# Side-chain replacements in a minibinder against an Mth938-like domain-containing protein

The target was an Mth938-like domain-containing protein from Rhodospirillales.

Target sequence: MDITPRPGAGKQLITSYGDGGFKISGKRYEGSLLVFPNRTHPWPVVTLGDVSLDSLMPVTRTEEGVRLLIVGCGRQFSPTPLAMQQALFKLGVALEWMDTGAACRTYNVLVLEGREVAAALLAVN

Starting binder sequence: REEDARDLRRRRRYRFVDFFLIADRIARKNMKESGWDDGDLTEEQIEIEAEVFELVRKAFFRQ

In silico complex, binder last:
Amino acid sequence: MDITPRPGAGKQLITSYGDGGFKISGKRYEGSLLVFPNRTHPWPVVTLGDVSLDSLMPVTRTEEGVRLLIVGCGRQFSPTPLAMQQALFKLGVALEWMDTGAACRTYNVLVLEGREVAAALLAVN
Amino acid sequence: REEDARDLRRRRRYRFVDFFLIADRIARKNMKESGWDDGDLTEEQIEIEAEVFELVRKAFFRQ
């Protein structure tokens, strides 16, 4: 019996969101997260108002050189923070801003395509 | 001068992620019609999302 390897083997996928947390490749995490292809990092923000450029700086300092950051801004859409987007762009990171559900789905597809992507995800209930 | 600025606004830069957000909206509608929970991202749902994205991308590249 031959087992065909899946694309993106060894990369983390978000398999569930809600109830104040996430499941990443079968492991449950509570609270908001920074998700990279090969590791997960706590994101110490609870509400949209807690989100700041400083809270996202770990994304800009990864060895891999993340080029695209997907932010999940909660259950409801909110406008993209243009100043933060411009600041991240100057550091070489494109910012895409969407609700948390859309962010999880977008991240999964892009990481499987081999993009150098990370997700910063506000937990939702 | 001002007309140039208006042209730039109307010709919005088309980014790779913009295609994905269109595809995500389509895939979410299909998942909702099938009764799937929004918070569960099974391999089947991820595959559907990826397939819709490829269809949207192909429509824009004519290939």

All structures and effects on binding described here were computed rather than measured.

1. With the starting design as the template, R15K kept predicted affinity at about baseline. The binder's Arg15, in a loop, had formed a salt bridge with target Glu96. Lysine kept the charge but found no lasting partner, while binder Phe53 gained packing against target Val109. The salt bridge therefore seemed dispensable, and the template stayed as it was.

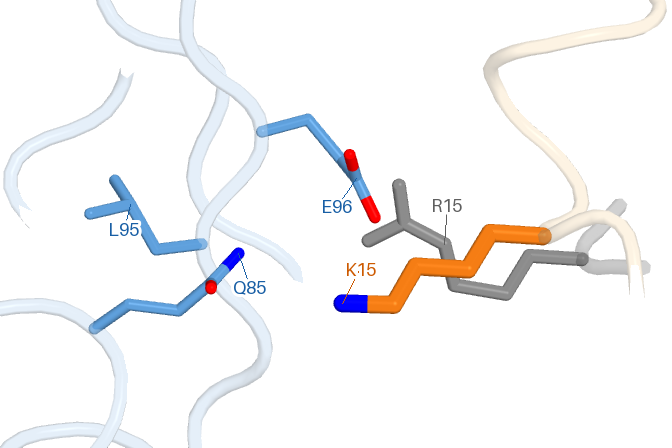
R15K is shown near target Gln85, Leu95 and Glu96, with the old side chain in gray, the new one in orange and target residues in blue. Each close-up shows one of several predicted models, with close polar atoms joined by dashes; the description keeps to bonds found in a majority of the models.

2. I46M appeared to impair predicted binding severely. Ile46, in the binder's third helix, had rested against target Asn108, but with methionine there the binder could not be placed reliably on the target. A compact, branched side chain may suit this spot better than a long, flexible one. Isoleucine was retained.

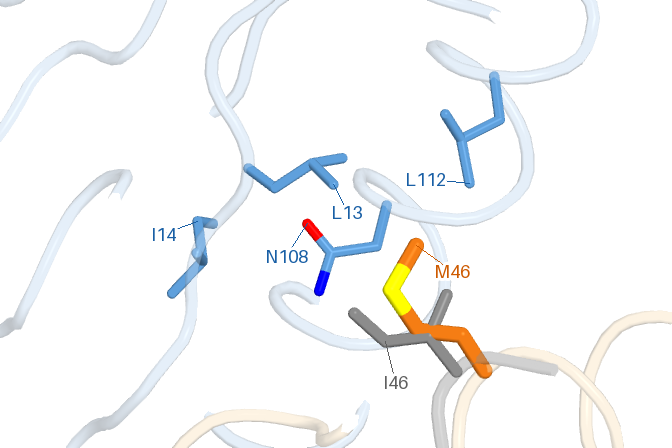
I46M is overlaid on the template's pose beside target Leu13, Ile14, Asn108 and Leu112.

3. Engineering D24L into the binder made it a looser partner in the prediction. Asp24, in its second helix, had lain against target Arg105 and formed a salt bridge with it. Leucine has no charge to offer an arginine, which probably explains the setback, although the modelled complex was too uncertain to show new contacts. Aspartate stayed.

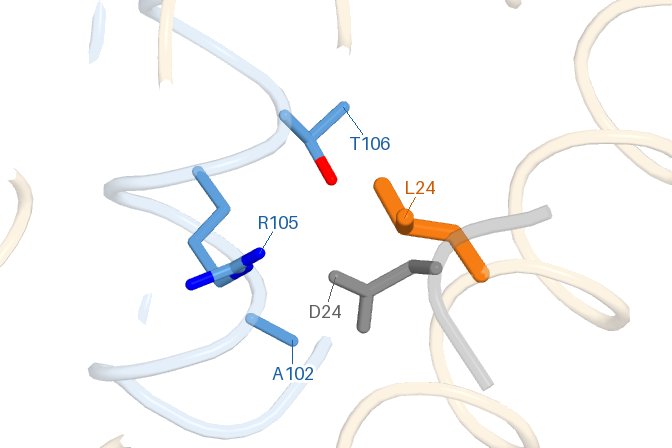
D24L is shown with target Ala102, Arg105 and Thr106.

4. L41E came out a loser for predicted binding. The binder's loop residue Leu41 had nestled against target Ile14, Thr15 and Arg105, with a backbone-to-backbone hydrogen bond to that threonine. The variant had no well-defined placement. Partly burying a glutamate may have cost more than the nearby arginine could repay, and the replacement was dropped.

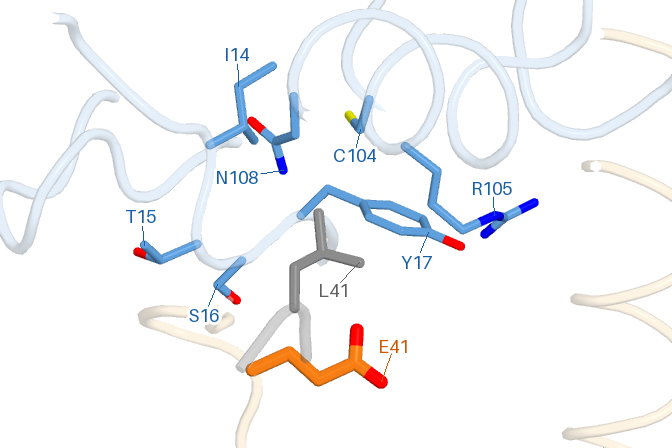
L41E is overlaid on the template's pose among target residues including Ile14, Thr15, Tyr17 and Arg105.

5. For E49I, computed binding was sharply up. Glu49, in the binder's third helix, had leaned on target Arg105, whereas isoleucine only grazed target Val109. The binder shifted, bringing its Asp24 against target Ala102, its Met31 against target Arg105 and its Glu43 against target Leu13. Its Arg15 and Val17 lost their hold on target Glu96, and its Phe16 left target Leu110. Since isoleucine itself touched so little, the benefit plausibly came from this repositioning or from removing a charge near a hydrophobic surface. This variant became the template.

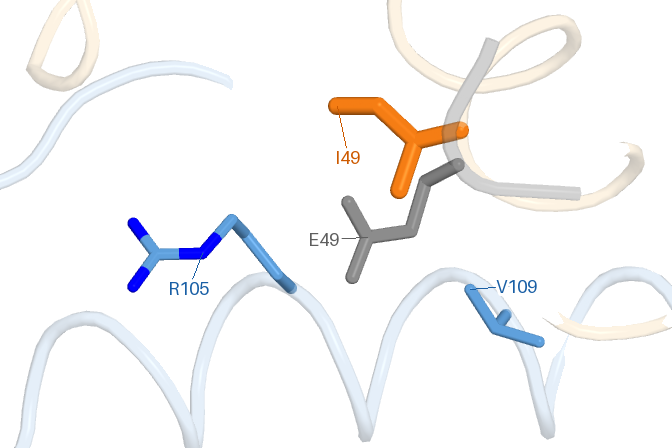
E49I is shown with target Arg105 and Val109.

6. Against the new template, A50L greatly lowered predicted affinity. Ala50, in the binder's third helix, had sat against target Val109, and leucine reached target Leu112 as well. The binder moved, and its loop gained contacts with target Ile14, Thr15 and Tyr17. However, its Met31, Glu43 and Ile46 came away from target Arg105, Leu13 and Thr15, respectively. The extra bulk seems to have pushed the binder out of a better arrangement, so alanine was kept.

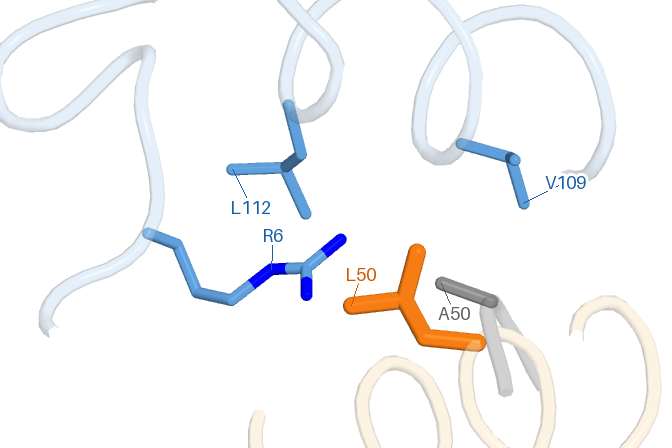
A50L is shown with target Arg6, Val109 and Leu112.

7. D38L appeared to weaken modelled binding. The binder's loop residue Asp38 had made a hydrogen bond to target Tyr17 and a salt bridge with target Arg105. Leucine's side chain could make neither and merely brushed both residues. Binder Val17 and Leu21 gained packing against target Glu96 and Met98, respectively, while binder Met31 left target Arg105. The new packing apparently did not compensate for the lost polar bonds, and the template stood.

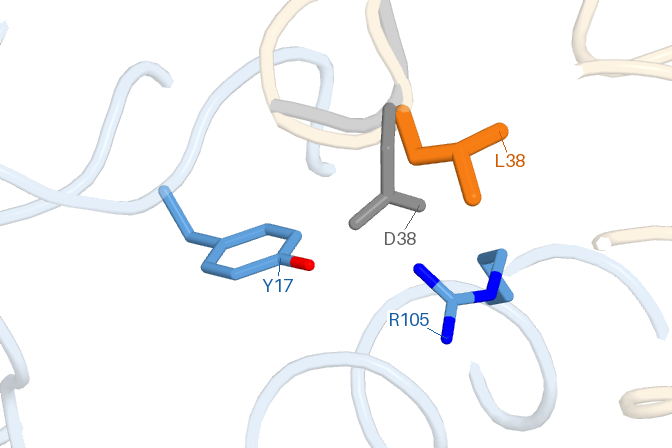
D38L is shown with target Tyr17 and Arg105.

8. With F20N built in, the binder was predicted to be a much looser partner. The ring of Phe20, in its second helix, had spanned target Glu96, Thr106 and Leu110. The smaller, polar asparagine reached only the threonine, and the binder shifted. Binder Glu54 moved away from the like-charged target Glu113, but any relief was presumably outweighed by losing the ring's broad packing. Phenylalanine was retained.

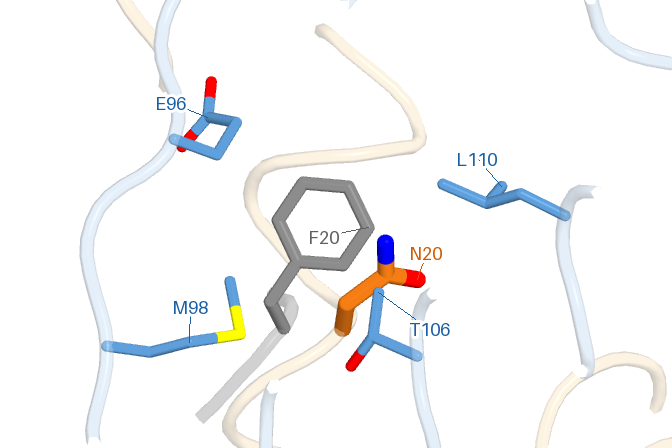
F20N is shown with target Glu96, Met98, Thr106 and Leu110.

9. R57H was roughly neutral for predicted binding. Arg57, in the binder's third helix, had formed a salt bridge with target Glu113, while the shorter, mostly uncharged histidine made no persistent contact. Salt bridges open to water often contribute little, which may have been the case here. The template kept arginine.

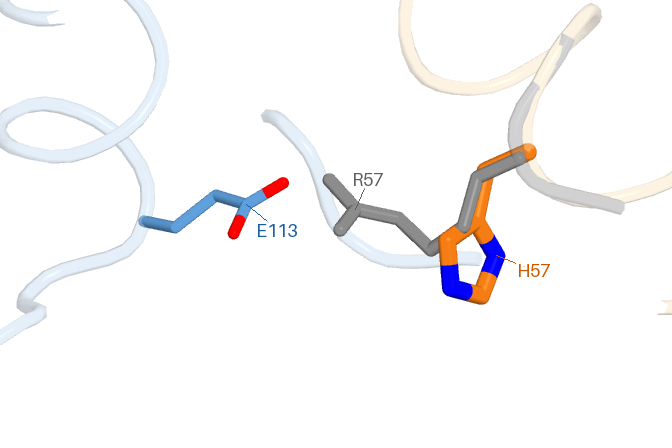
R57H is shown with target Glu113.

10. For D40N, computed binding was essentially flat. The binder's loop residue Asp40 had only skimmed target Thr15 and Ser16, and asparagine did the same. The charge seemed to matter little at so marginal a contact, and the replacement was not carried forward.

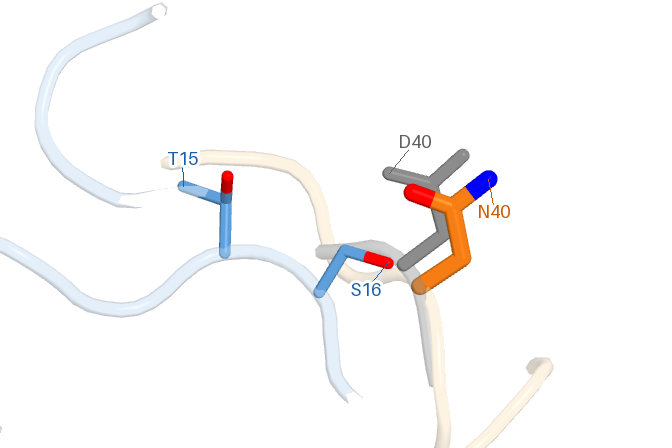
D40N is shown with target Thr15 and Ser16.

11. Relative to the template, R28K+G39S raised predicted affinity. In the binder's second helix, Lys28 lay against target Arg105 as arginine had, still putting like charges close together. In the binder's loop, Ser39 preserved glycine's backbone hydrogen bonds to target Ser16 and Tyr17 and added packing against that tyrosine. The added contact is a possible explanation, but neither replacement was tested alone, so neither can take the credit. Both entered the template.

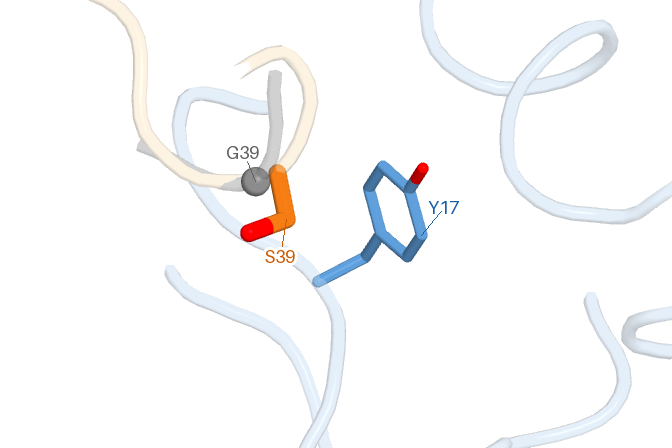
G39S is shown with target Tyr17.

12. V17S appeared to improve modelled binding. Val17, in the binder's second helix, had made only glancing contact with target Glu96, whereas serine formed a hydrogen bond to it. A small hydroxyl donor is a natural partner for a carboxylate and probably suited this site better than valine's methyl groups. Ser17 joined the template.

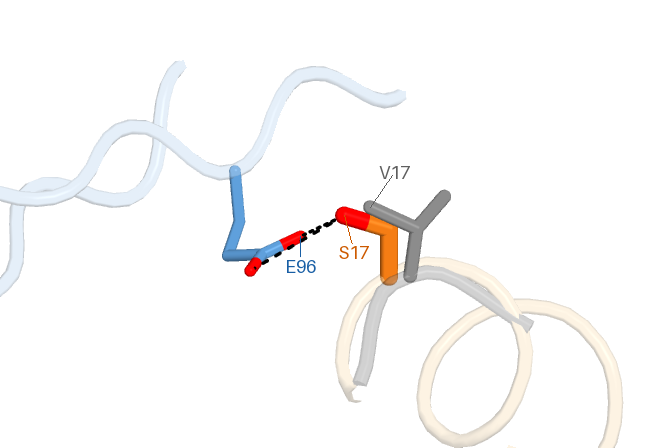
V17S is shown with target Glu96.

13. Introduced into this updated template, F20N again gave a far looser predicted partner. Binder Phe20 had covered target Glu96, Thr106 and Leu110, and asparagine once more kept only the threonine contact. The intervening replacements, including the nearby serine, evidently had not made the ring dispensable. The template was unchanged.

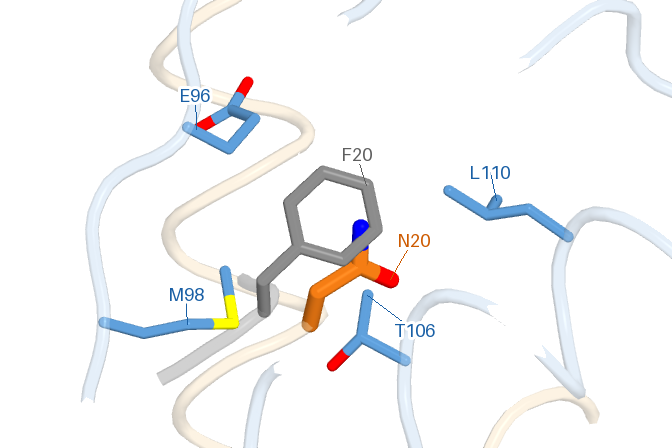
F20N is shown beside target Glu96, Met98, Thr106 and Leu110.

14. D24Q+E43T was a heavy loser for predicted binding. Binder Asp24 had touched target Ala102 and paired with the charge of target Arg105, while Glu43, in the binder's third helix, had rested on target Leu13. No dependable arrangement emerged for the variant. Loss of the negative charge at position 24 would fit both this result and that of D24L, but E43T may also have contributed. Neither was kept.

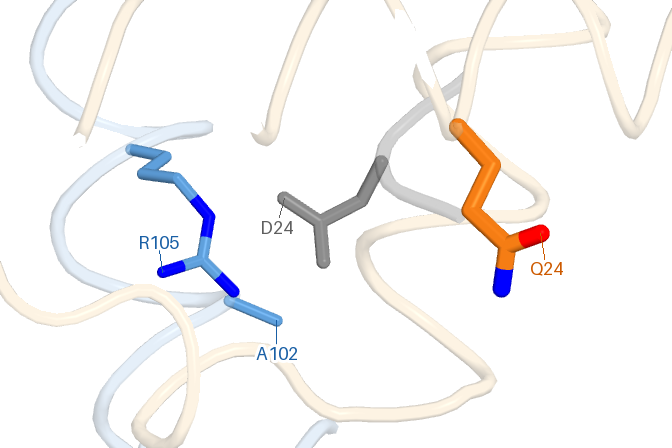
D24Q is overlaid on the template's pose beside target Ala102 and Arg105.

15. For D40E, computed binding stayed about level. Despite its extra length, glutamate in the binder's loop made the same faint contact with target Thr15 and Ser16 as aspartate. Together with D40N, this suggested a position tolerant of conservative changes. Aspartate remained in the template.

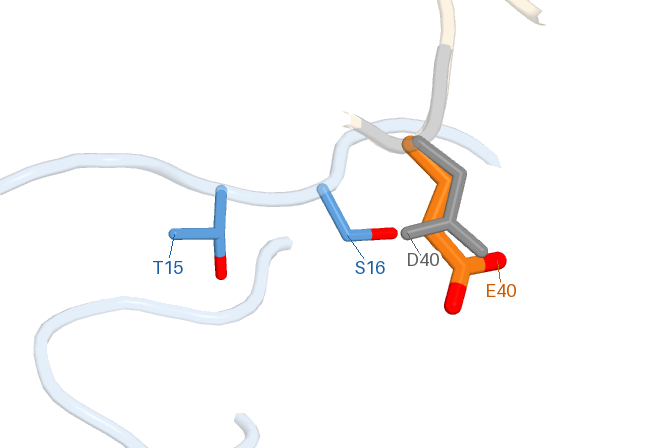
D40E is shown with target Thr15 and Ser16.

16. With the template as the baseline, L41I+F53Y lowered predicted affinity by a wide margin. In the binder's loop, Ile41 kept leucine's backbone hydrogen bond with target Thr15 and added packing against target Ile14, Thr15, Tyr17, Cys104 and Arg105. In its third helix, Phe53 had pressed on target Val109, but tyrosine only brushed target Arg115. As the binder shifted, its Leu21 met target Met98 and its Ile49 met target Arg105 and Val109. Meanwhile its Lys28 and Met31 lost their packing against target Arg105, and its Glu43 left target Leu13. The losses may have outweighed the gains, though the two replacements' effects could not be separated. Both were dropped.

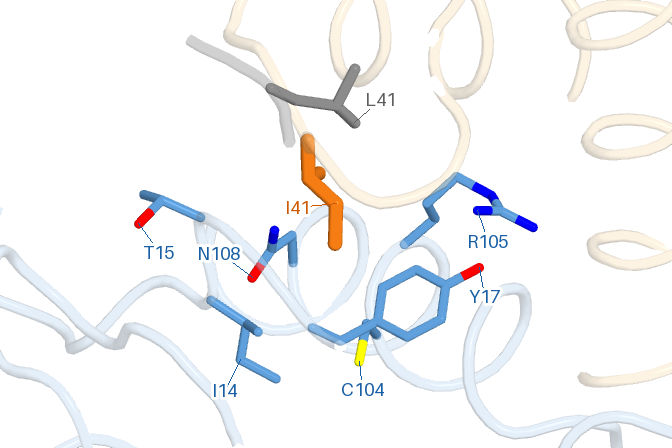
L41I is shown with target Ile14, Thr15, Tyr17, Cys104, Arg105 and Asn108.

The best design overall was variant 12, carrying V17S+R28K+G39S+E49I. It was predicted to bind far better than the starting design, and its interface was modelled with confidence.

Final binder sequence: REEDARDLRRRRRYRFSDFFLIADRIAKKNMKESGWDDSDLTEEQIEIIAEVFELVRKAFFRQ

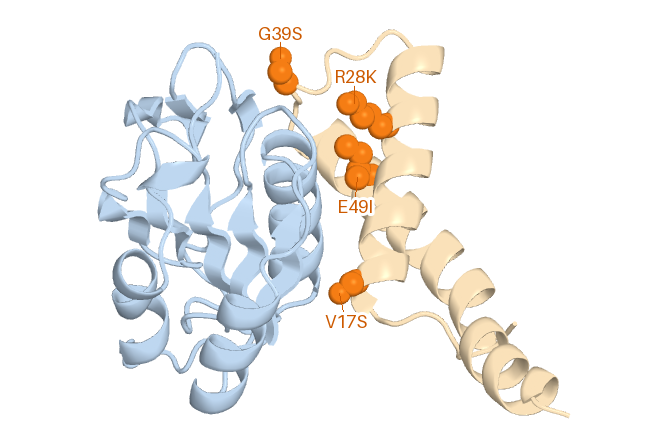
The whole final complex is shown with the target in pale blue, the binder in pale orange and the side chains that differ from the start as orange spheres.

The predictions favored a binder that met target Arg105 with acidic side chains at positions 24 and 38, with binder Met31 packed alongside. They also favored the broad ring of binder Phe20 across target Glu96, Thr106 and Leu110, and a small hydrogen-bond donor at binder position 17 facing target Glu96. The backbone of binder Ser39 and Leu41 bonded to the target strand from Thr15 to Tyr17, although the benefit of Ser39 was seen only together with binder Lys28. On the binder's third helix, the preferred residues were a branched Ile46 against target Asn108, isoleucine rather than glutamate at 49, and a small Ala50 against target Val109, which binder Phe53 also covered.

The changes to avoid, by these predictions, were removing the acid at binder position 24 or 38, or introducing a small polar residue at 20, glutamate at 41, methionine at 46, extra bulk at 50, or L41I+F53Y together. Binder positions 15, 40 and 57 tolerated the replacements tried. New contacts alone were a poor guide, since every variant seen to gain them while pulling binder Met31 off target Arg105 was predicted to bind less well.